Researcher: The target is a heme-binding protein from Triparma.

Target sequence: MTLLRSALSAINRITSLQTSKNYPPISIHILSPSGHTLASATQDNCPPLLYPKYALSKAKVAVGLGISSRKFSQKYISTSTSPNPAKISQMNNMAMLGDLACFPGGVVVRNSDNEIIAGIGVSGASGDQDEELASAGALEFTNSHNTPSSFGRPLQNWGQGVGNKNKDSLYP

Starting minibinder: SEFSGMSESQLLYRLRLFFMLAQNFPPEDFDSADKRFFRELISALRKYNNPEADEIEREIDKIFK

Predicted complex (target, then binder):
């Protein structure tokens, strides 16, 4: 399965889960290991100005820094013991420009060898909901990437081909 | 290291992202793990003799002193 087909499969899973959970409408962005867009999608009622940029910014953290955007957020929040409005404003500006996001919803996709194969960003719902959706997409991406195409065959090795453990290491 | 198997384009992407961080946050926000990430990236890029990577290294070194 190509990275693109895995990305499209992940988008289908994310949107299906969003609908079944009745979450707010979302935007999705999936990046290759080199930071190029594999696929993106924005649901009809997701506000179109900022959420696609937030999804991109979350995916960039994931694939580029090798950590979830939650871990990236925890690093900058935990190291700032005094509120700094300029730092918060700068982080928000970077997110709005599609550069980096310091809030949950970006996850790393890794294969069974712990290599980064994609980054997934979701925005539109709460941070926890965005991250849940992105994590479900990462699992689908990994399963689709490892699974040969076959019609009607049940999965025989549940859990063996699941390479994405949502590992939140700050760096390698 | 995690970087030893990456292509030049994958490494450059990460270095450019780290450079954006270094340009936008004060040096005291970068701990030893951050500096190790940077040094391992630069080390992995050495074999490509990439002039952009060399320029970014010099600029980040000025920032971190």
């Amino acid at each position: 399965m190509t990275l693109l087909r895995s990305a499209l499969s992940a988008i289908n899973r994310i949107t299906s889960l969003q609908t079944s959970k009745n979450y707010p409408p979302i935007s999705i962005h999936i990046l290759s290991p080199s930071g190029h867009t594999l696929a993106s999608a924005t649901q009809d009622n997701c506000p179109p100005l900022l959420y696609p940029k937030y999804a991109l910014s979350k995916a960039k953290v994931a694939v580029g820094l090798g950590i979830s955007s939650r871990k990236f957020s925890q690093k900058y929040i935990s190291t700032s013991t005094s509120p700094n409005p300029a730092k918060i404003s700068q982080m928000n500006n970077m997110a709005m420009l599609g550069d980096l996001a310091c809030f949950p919803g970006g996850v790393v996709v890794r294969n069974s060898d712990n290599e980064i194969i994609a980054g997934i960003g979701v925005s539109g719902a709460s941070g926890d909901q965005d991250e849940e959706l992105a994590s479900a997409g990462a699992l689908e991406f990994t399963n689709s990437h490892n699974t040969p195409s076959s019609f009607g065959r049940p999965l025989q090795n549940w859990g063996q081909g699941v390479g994405n453990k949502n590992k939140d290491s700050l760096y390698p | 290291s995690e970087f030893s198997g990456m292509s030049e384009s994958q490494l450059l992407y990460r270095l450019r992202l780290f450079f954006m961080l270094a340009q936008n946050f004060p040096p005291e926000d970068f701990d030893s793990a951050d500096k190790r990430f940077f040094r391992e990236l630069i080390s992995a890029l050495r074999k490509y003799n990439n002039p952009e990577a060399d320029e970014i290294e010099r600029e980040i070194d000025k920032i971190f002193k």

Modeller: All structures and outcomes here are computed predictions, with no lab measurement behind them.

Researcher: Does glutamate in place of the binder's Gln10 tighten or loosen the modelled complex?

Modeller: Neither, so the starting design remains the baseline, the one each replacement is made on and compared with. Both side chains rest against target Pro33 and Ser34 from the first helix. Elsewhere, binder Glu2 loses its contacts and Leu21 leaves target Leu65, at no apparent net cost.

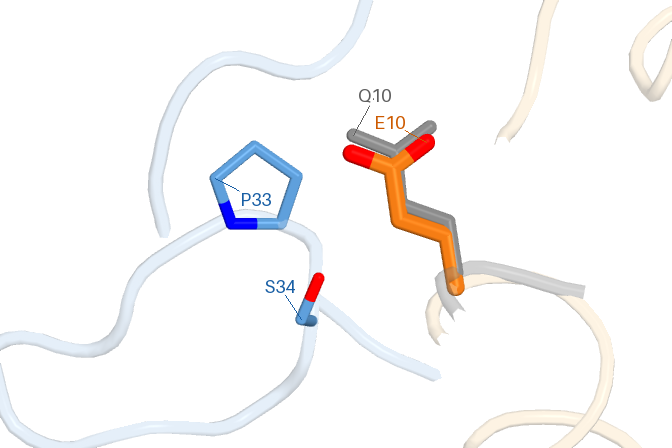
Glutamate (orange) in place of Gln10 (gray), with target Pro33 and Ser34 (blue). These views use one predicted model apiece and draw its polar contacts as dashes; the text counts only contacts that most of the models share.

Researcher: Would a design with valine in place of Arg14 outcompete the baseline?

Modeller: No, it is predicted to lose badly. This first-helix arginine hydrogen-bonds to the backbone of target Pro33 and Val63 and lies against Gly64. Valine's short side chain cannot make those bonds, and the binder no longer has a reliable placement.

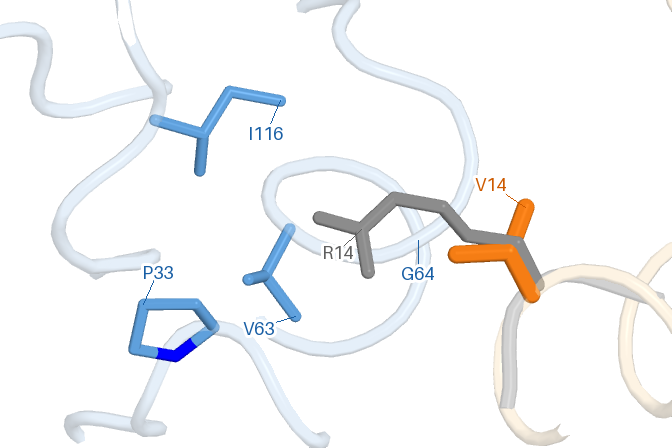
Valine in place of Arg14, overlaid on the earlier pose beside target Pro33, Val63 and Gly64.

Researcher: Could valine in place of Leu17 weaken the interaction?

Modeller: Unlikely; it is predicted to strengthen it, and this design becomes the baseline. From the first helix, valine meets the same target residues as leucine: Gly64, Leu65 and Leu100. Binder Glu2 loses its contacts, and Arg14 its bond to target Pro33. A smaller hydrophobic group may seat the helix better, though the contacts don't explain the gain.

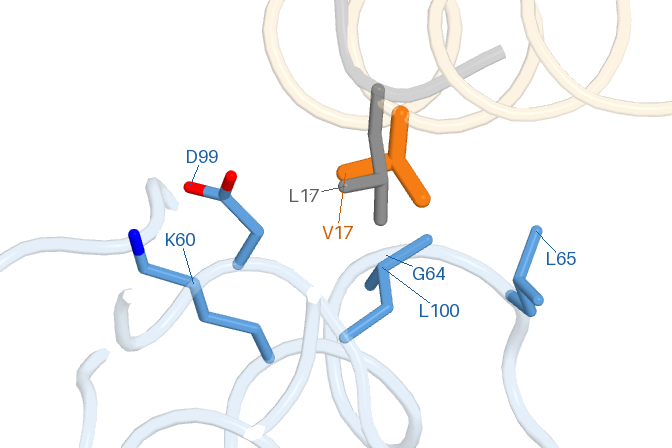
Valine in place of Leu17, with target Gly64, Leu65 and Leu100.

Researcher: Is the design with threonine in place of Arg14 a better binder than the baseline?

Modeller: No, it is predicted to be far poorer. Arginine still lies against target Gly64 in the baseline, whereas threonine yields no convincing complex. A short side chain seems inadequate even when polar.

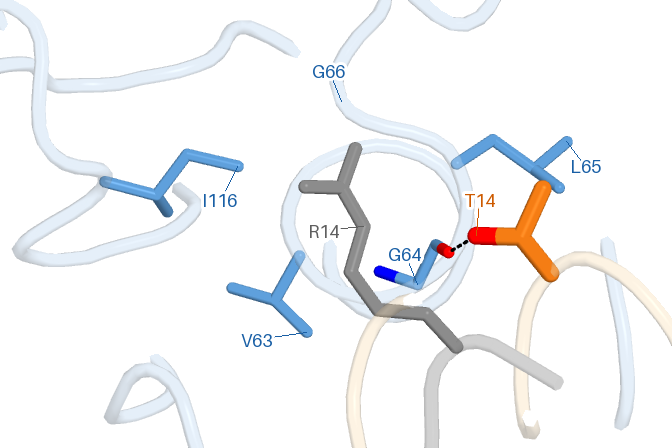
Threonine in place of Arg14, with target Val63, Gly64 and Leu65.

Researcher: Does glutamate in place of Asp31 tighten or loosen the complex?

Modeller: It loosens the modelled complex. Aspartate, in the loop between the binder's first two helices, forms a salt bridge with target Lys75. Glutamate keeps the charge but holds no lasting contact, suggesting that length matters too.

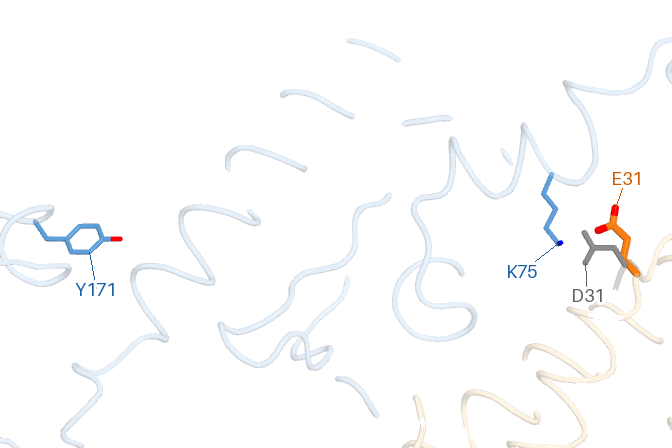
Glutamate in place of Asp31, with target Lys75 and Tyr171.

Researcher: Would a design with arginine in place of Asn24 outcompete the baseline?

Modeller: Plausibly not; they are predicted to be evenly matched, so asparagine stays. Both touch target Gln90 and Met94 from the first helix. Arginine trades the hydrogen bond to Gln90 for a salt bridge with target Asp99, perhaps an even exchange.

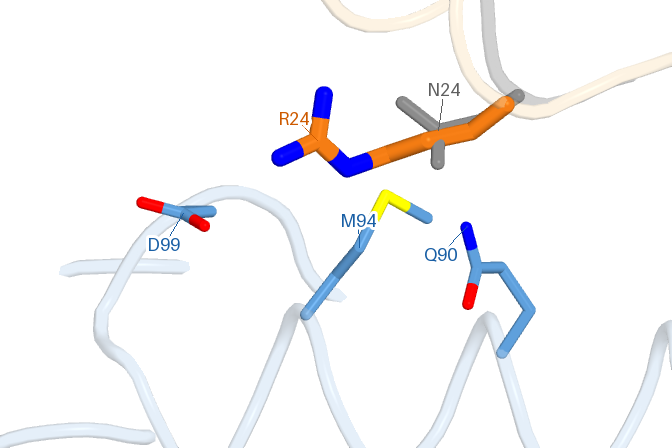
Arginine in place of Asn24, with target Gln90, Met94 and Asp99.

Researcher: Could glutamate in place of Arg14 weaken the interaction?

Modeller: Yes, severely, according to the prediction. Where arginine sat against target Gly64, there is now no trustworthy arrangement. Taken with valine and threonine, this suggests the site favors a long, positive side chain able to reach backbone carbonyls.

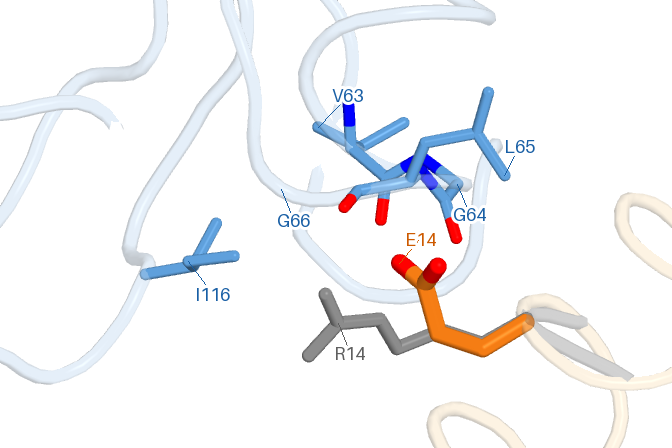
Glutamate in place of Arg14, overlaid on the earlier pose beside target Val63, Gly64 and Leu65.

Researcher: Does phenylalanine in place of Asp31 make a better binder?

Modeller: No, a much poorer one is predicted. The salt bridge with target Lys75 disappears, and the uncharged ring finds no stable partner to compensate.

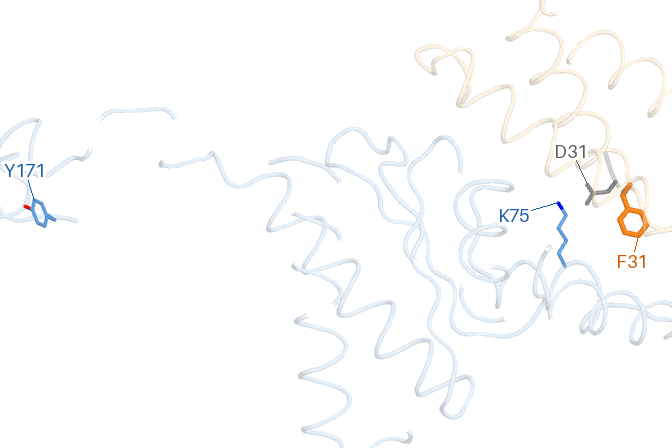
Phenylalanine in place of Asp31, with target Lys75 and Tyr171.

Researcher: Does leucine in place of Gln10 tighten or loosen the complex?

Modeller: It greatly loosens the modelled complex. Contact shifts from target Pro33 to Ser34. Binder Ser9 loses its hydrogen bond to Ser34, binder Tyr13 trades Ser34 for target Lys60, and binder Val17 leaves target Gly64. Since glutamate was tolerated earlier, a polar side chain may help keep this stretch aligned.

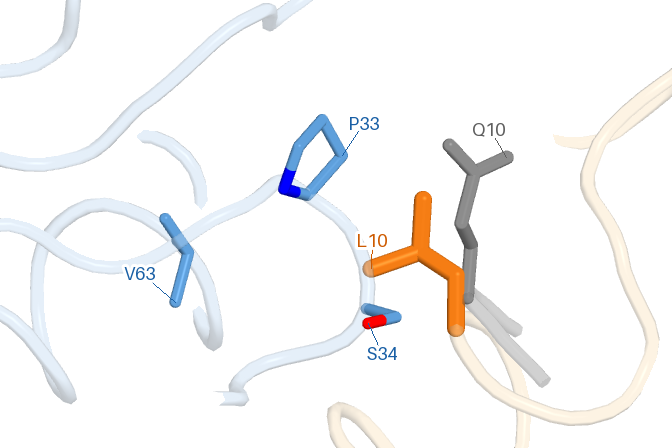
Leucine in place of Gln10, with target Pro33, Ser34 and Val63.

Researcher: Would a design with phenylalanine in place of Tyr13 outcompete the baseline?

Modeller: Yes, it is expected to, and it becomes the baseline, keeping Val17. This first-helix ring still covers target Ser34, Gly35, Val63 and Gly64, and now meets Lys60 too. Shedding the hydroxyl may let it settle without burying a polar group.

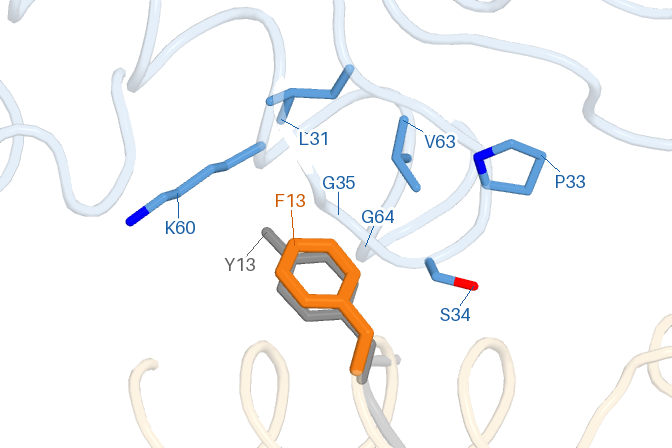
Phenylalanine in place of Tyr13, with target Ser34, Gly35, Lys60, Val63 and Gly64.

Researcher: Could leucine in place of Asn24 weaken the interaction?

Modeller: Unlikely; predicted binding stays similar, and the baseline stands. Leucine still touches target Gln90 and Met94, loses the Gln90 hydrogen bond, and adds Met91 and a backbone hydrogen bond to Lys87. In the binder, Asp29 gains hydrogen bonds to target Ser80 and Thr81, while Val17 and Phe25 lose some packing. These changes may cancel.

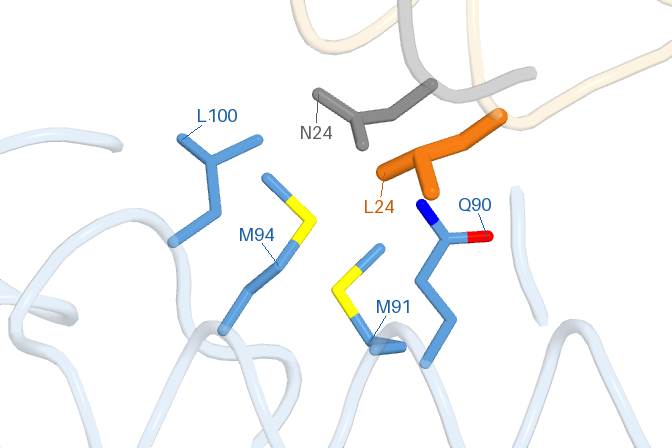
Leucine in place of Asn24, with target Gln90, Met91 and Met94.

Researcher: Is the design with phenylalanine in place of Asp34 a better binder?

Modeller: No, the two are predicted to be on par, so aspartate stays. From the second helix, it forms a salt bridge with target Lys75 and a hydrogen bond with Tyr76; phenylalanine holds on to nothing. Binder Asp31 also loses its bridge, and binder Phe18 takes over from Phe37 against target Leu65. The contacts don't explain why these losses cost so little.

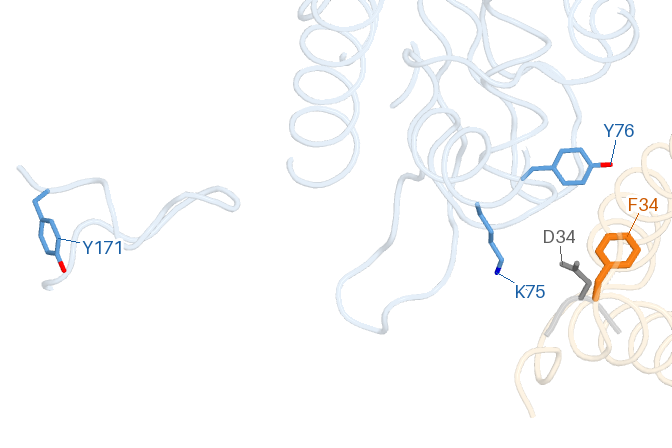
Phenylalanine in place of Asp34, with target Lys75 and Tyr76.

Researcher: Does tryptophan in place of Phe13 tighten or loosen the complex?

Modeller: It loosens the modelled complex drastically, leaving the binder's position uncertain. Phenylalanine fits against the patch around target Gly35 and Gly64, where close backbone may leave no room for a double ring.

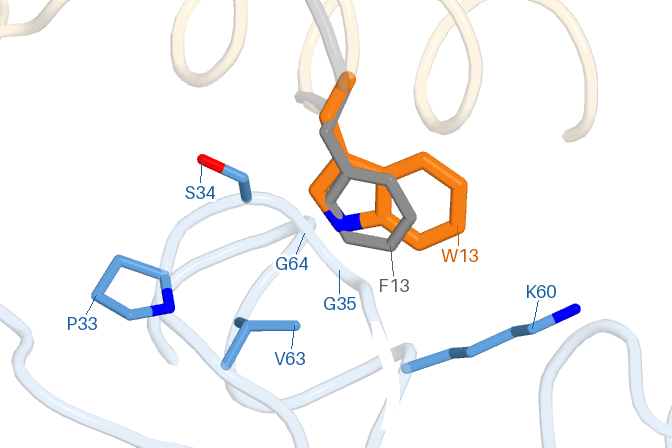
Tryptophan in place of Phe13, with target Gly35, Lys60, Val63 and Gly64.

Researcher: Would a design with arginine in place of Asp31 outcompete the baseline?

Modeller: No, it is expected to lose. Arginine touches target Thr79 but cannot form a salt bridge with the similarly charged Lys75. Glutamate and phenylalanine also lost that bridge, so aspartate's short reach and negative charge probably both suit this loop.

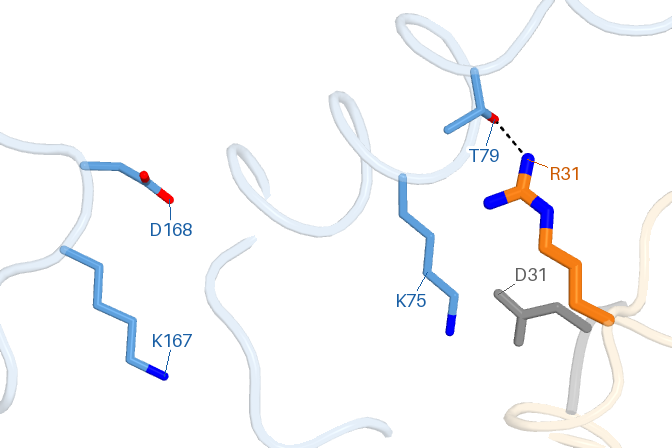
Arginine in place of Asp31, with target Lys75 and Thr79.

Researcher: Could asparagine in place of Ala33 weaken the interaction?

Modeller: Unlikely; the prediction is about the same. Alanine, in the second helix, only grazes target Tyr171, and asparagine makes no consistent contact. Binder Phe37 leaves target Leu65 without evident penalty.

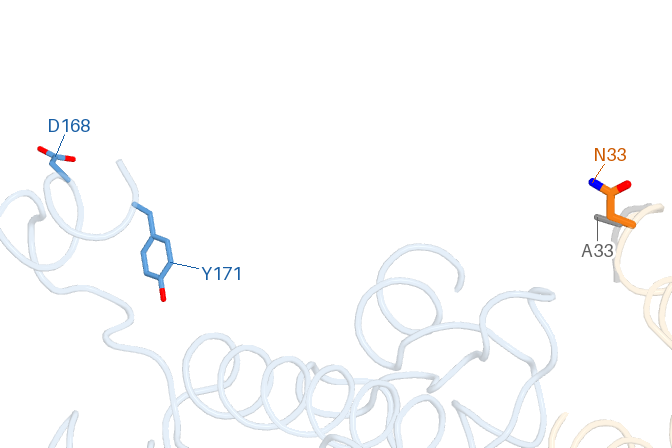
Asparagine in place of Ala33, with target Asp168 and Tyr171.

Researcher: Does phenylalanine in place of Ala33 make a better binder?

Modeller: No, their predicted binding is comparable, so alanine stays. A faint touch on target Tyr171 becomes one on Leu170, probably burying too little of the ring to matter.

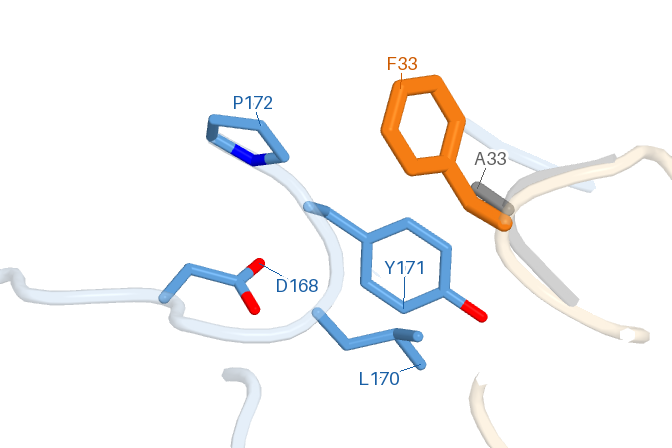
Phenylalanine in place of Ala33, with target Leu170 and Tyr171.

Researcher: Does leucine in place of Phe25 tighten or loosen the complex?

Modeller: It tightens the modelled complex and joins the baseline. In the loop after the first helix, phenylalanine lay against target Lys87, Met91 and Met94. Leucine keeps Lys87 and exchanges the methionines for Tyr76, so its smaller, branched shape may fit better.

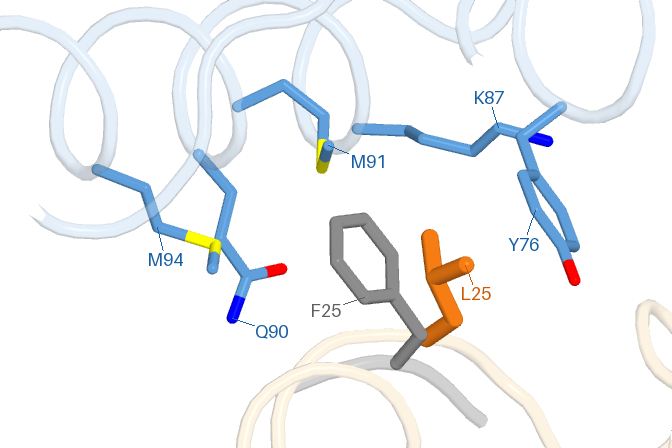
Leucine in place of Phe25, with target Tyr76, Lys87, Met91 and Met94.

Researcher: Would a design with glutamate in place of Ala33 outcompete the baseline?

Modeller: Plausibly not; they look level in the prediction, and alanine is kept. It now has no regular contact, and glutamate merely brushes target Lys75. The position appears peripheral.

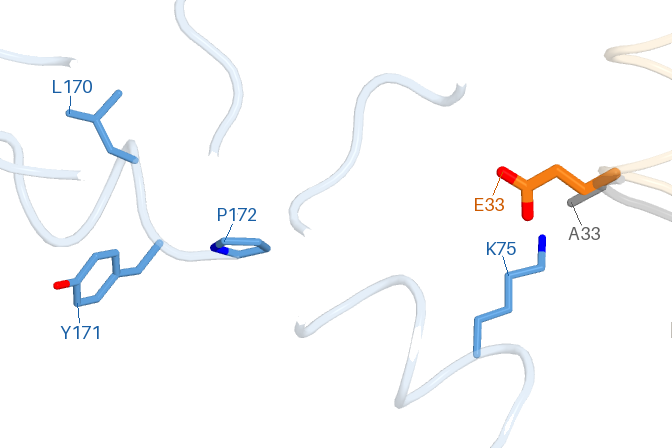
Glutamate in place of Ala33, with target Lys75 and Tyr171.

Researcher: Which design is best overall?

Modeller: The one combining phenylalanine in place of Tyr13, valine in place of Leu17 and leucine in place of Phe25. It is predicted to bind far better than the start, with a confidently modelled interface.

Its sequence: SEFSGMSESQLLFRLRVFFMLAQNLPPEDFDSADKRFFRELISALRKYNNPEADEIEREIDKIFK

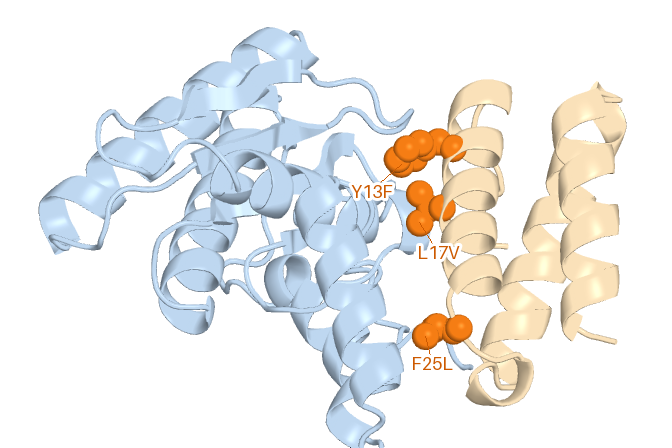
The final complex, with the target pale blue, the binder pale orange and the replaced side chains as orange spheres.

Researcher: What does this target want from a binder?

Modeller: The predictions favor modestly sized hydrophobic groups: binder Phe13 over target Gly35 and Gly64, Val17 against target Leu65 and Leu100, and Leu25 against target Tyr76 and Lys87. Binder Met20 and Leu21 extend that surface, though neither was varied.

Around it, they favor binder Arg14 reaching the target backbone, polar glutamine or glutamate at position 10, and Asp31 paired with target Lys75. Binder positions 24, 33 and 34 tolerate the replacements tried, without gain. The predictions argue against short or acidic side chains at 14, tryptophan at 13, leucine at 10, and longer side chains at 31, even with the same charge.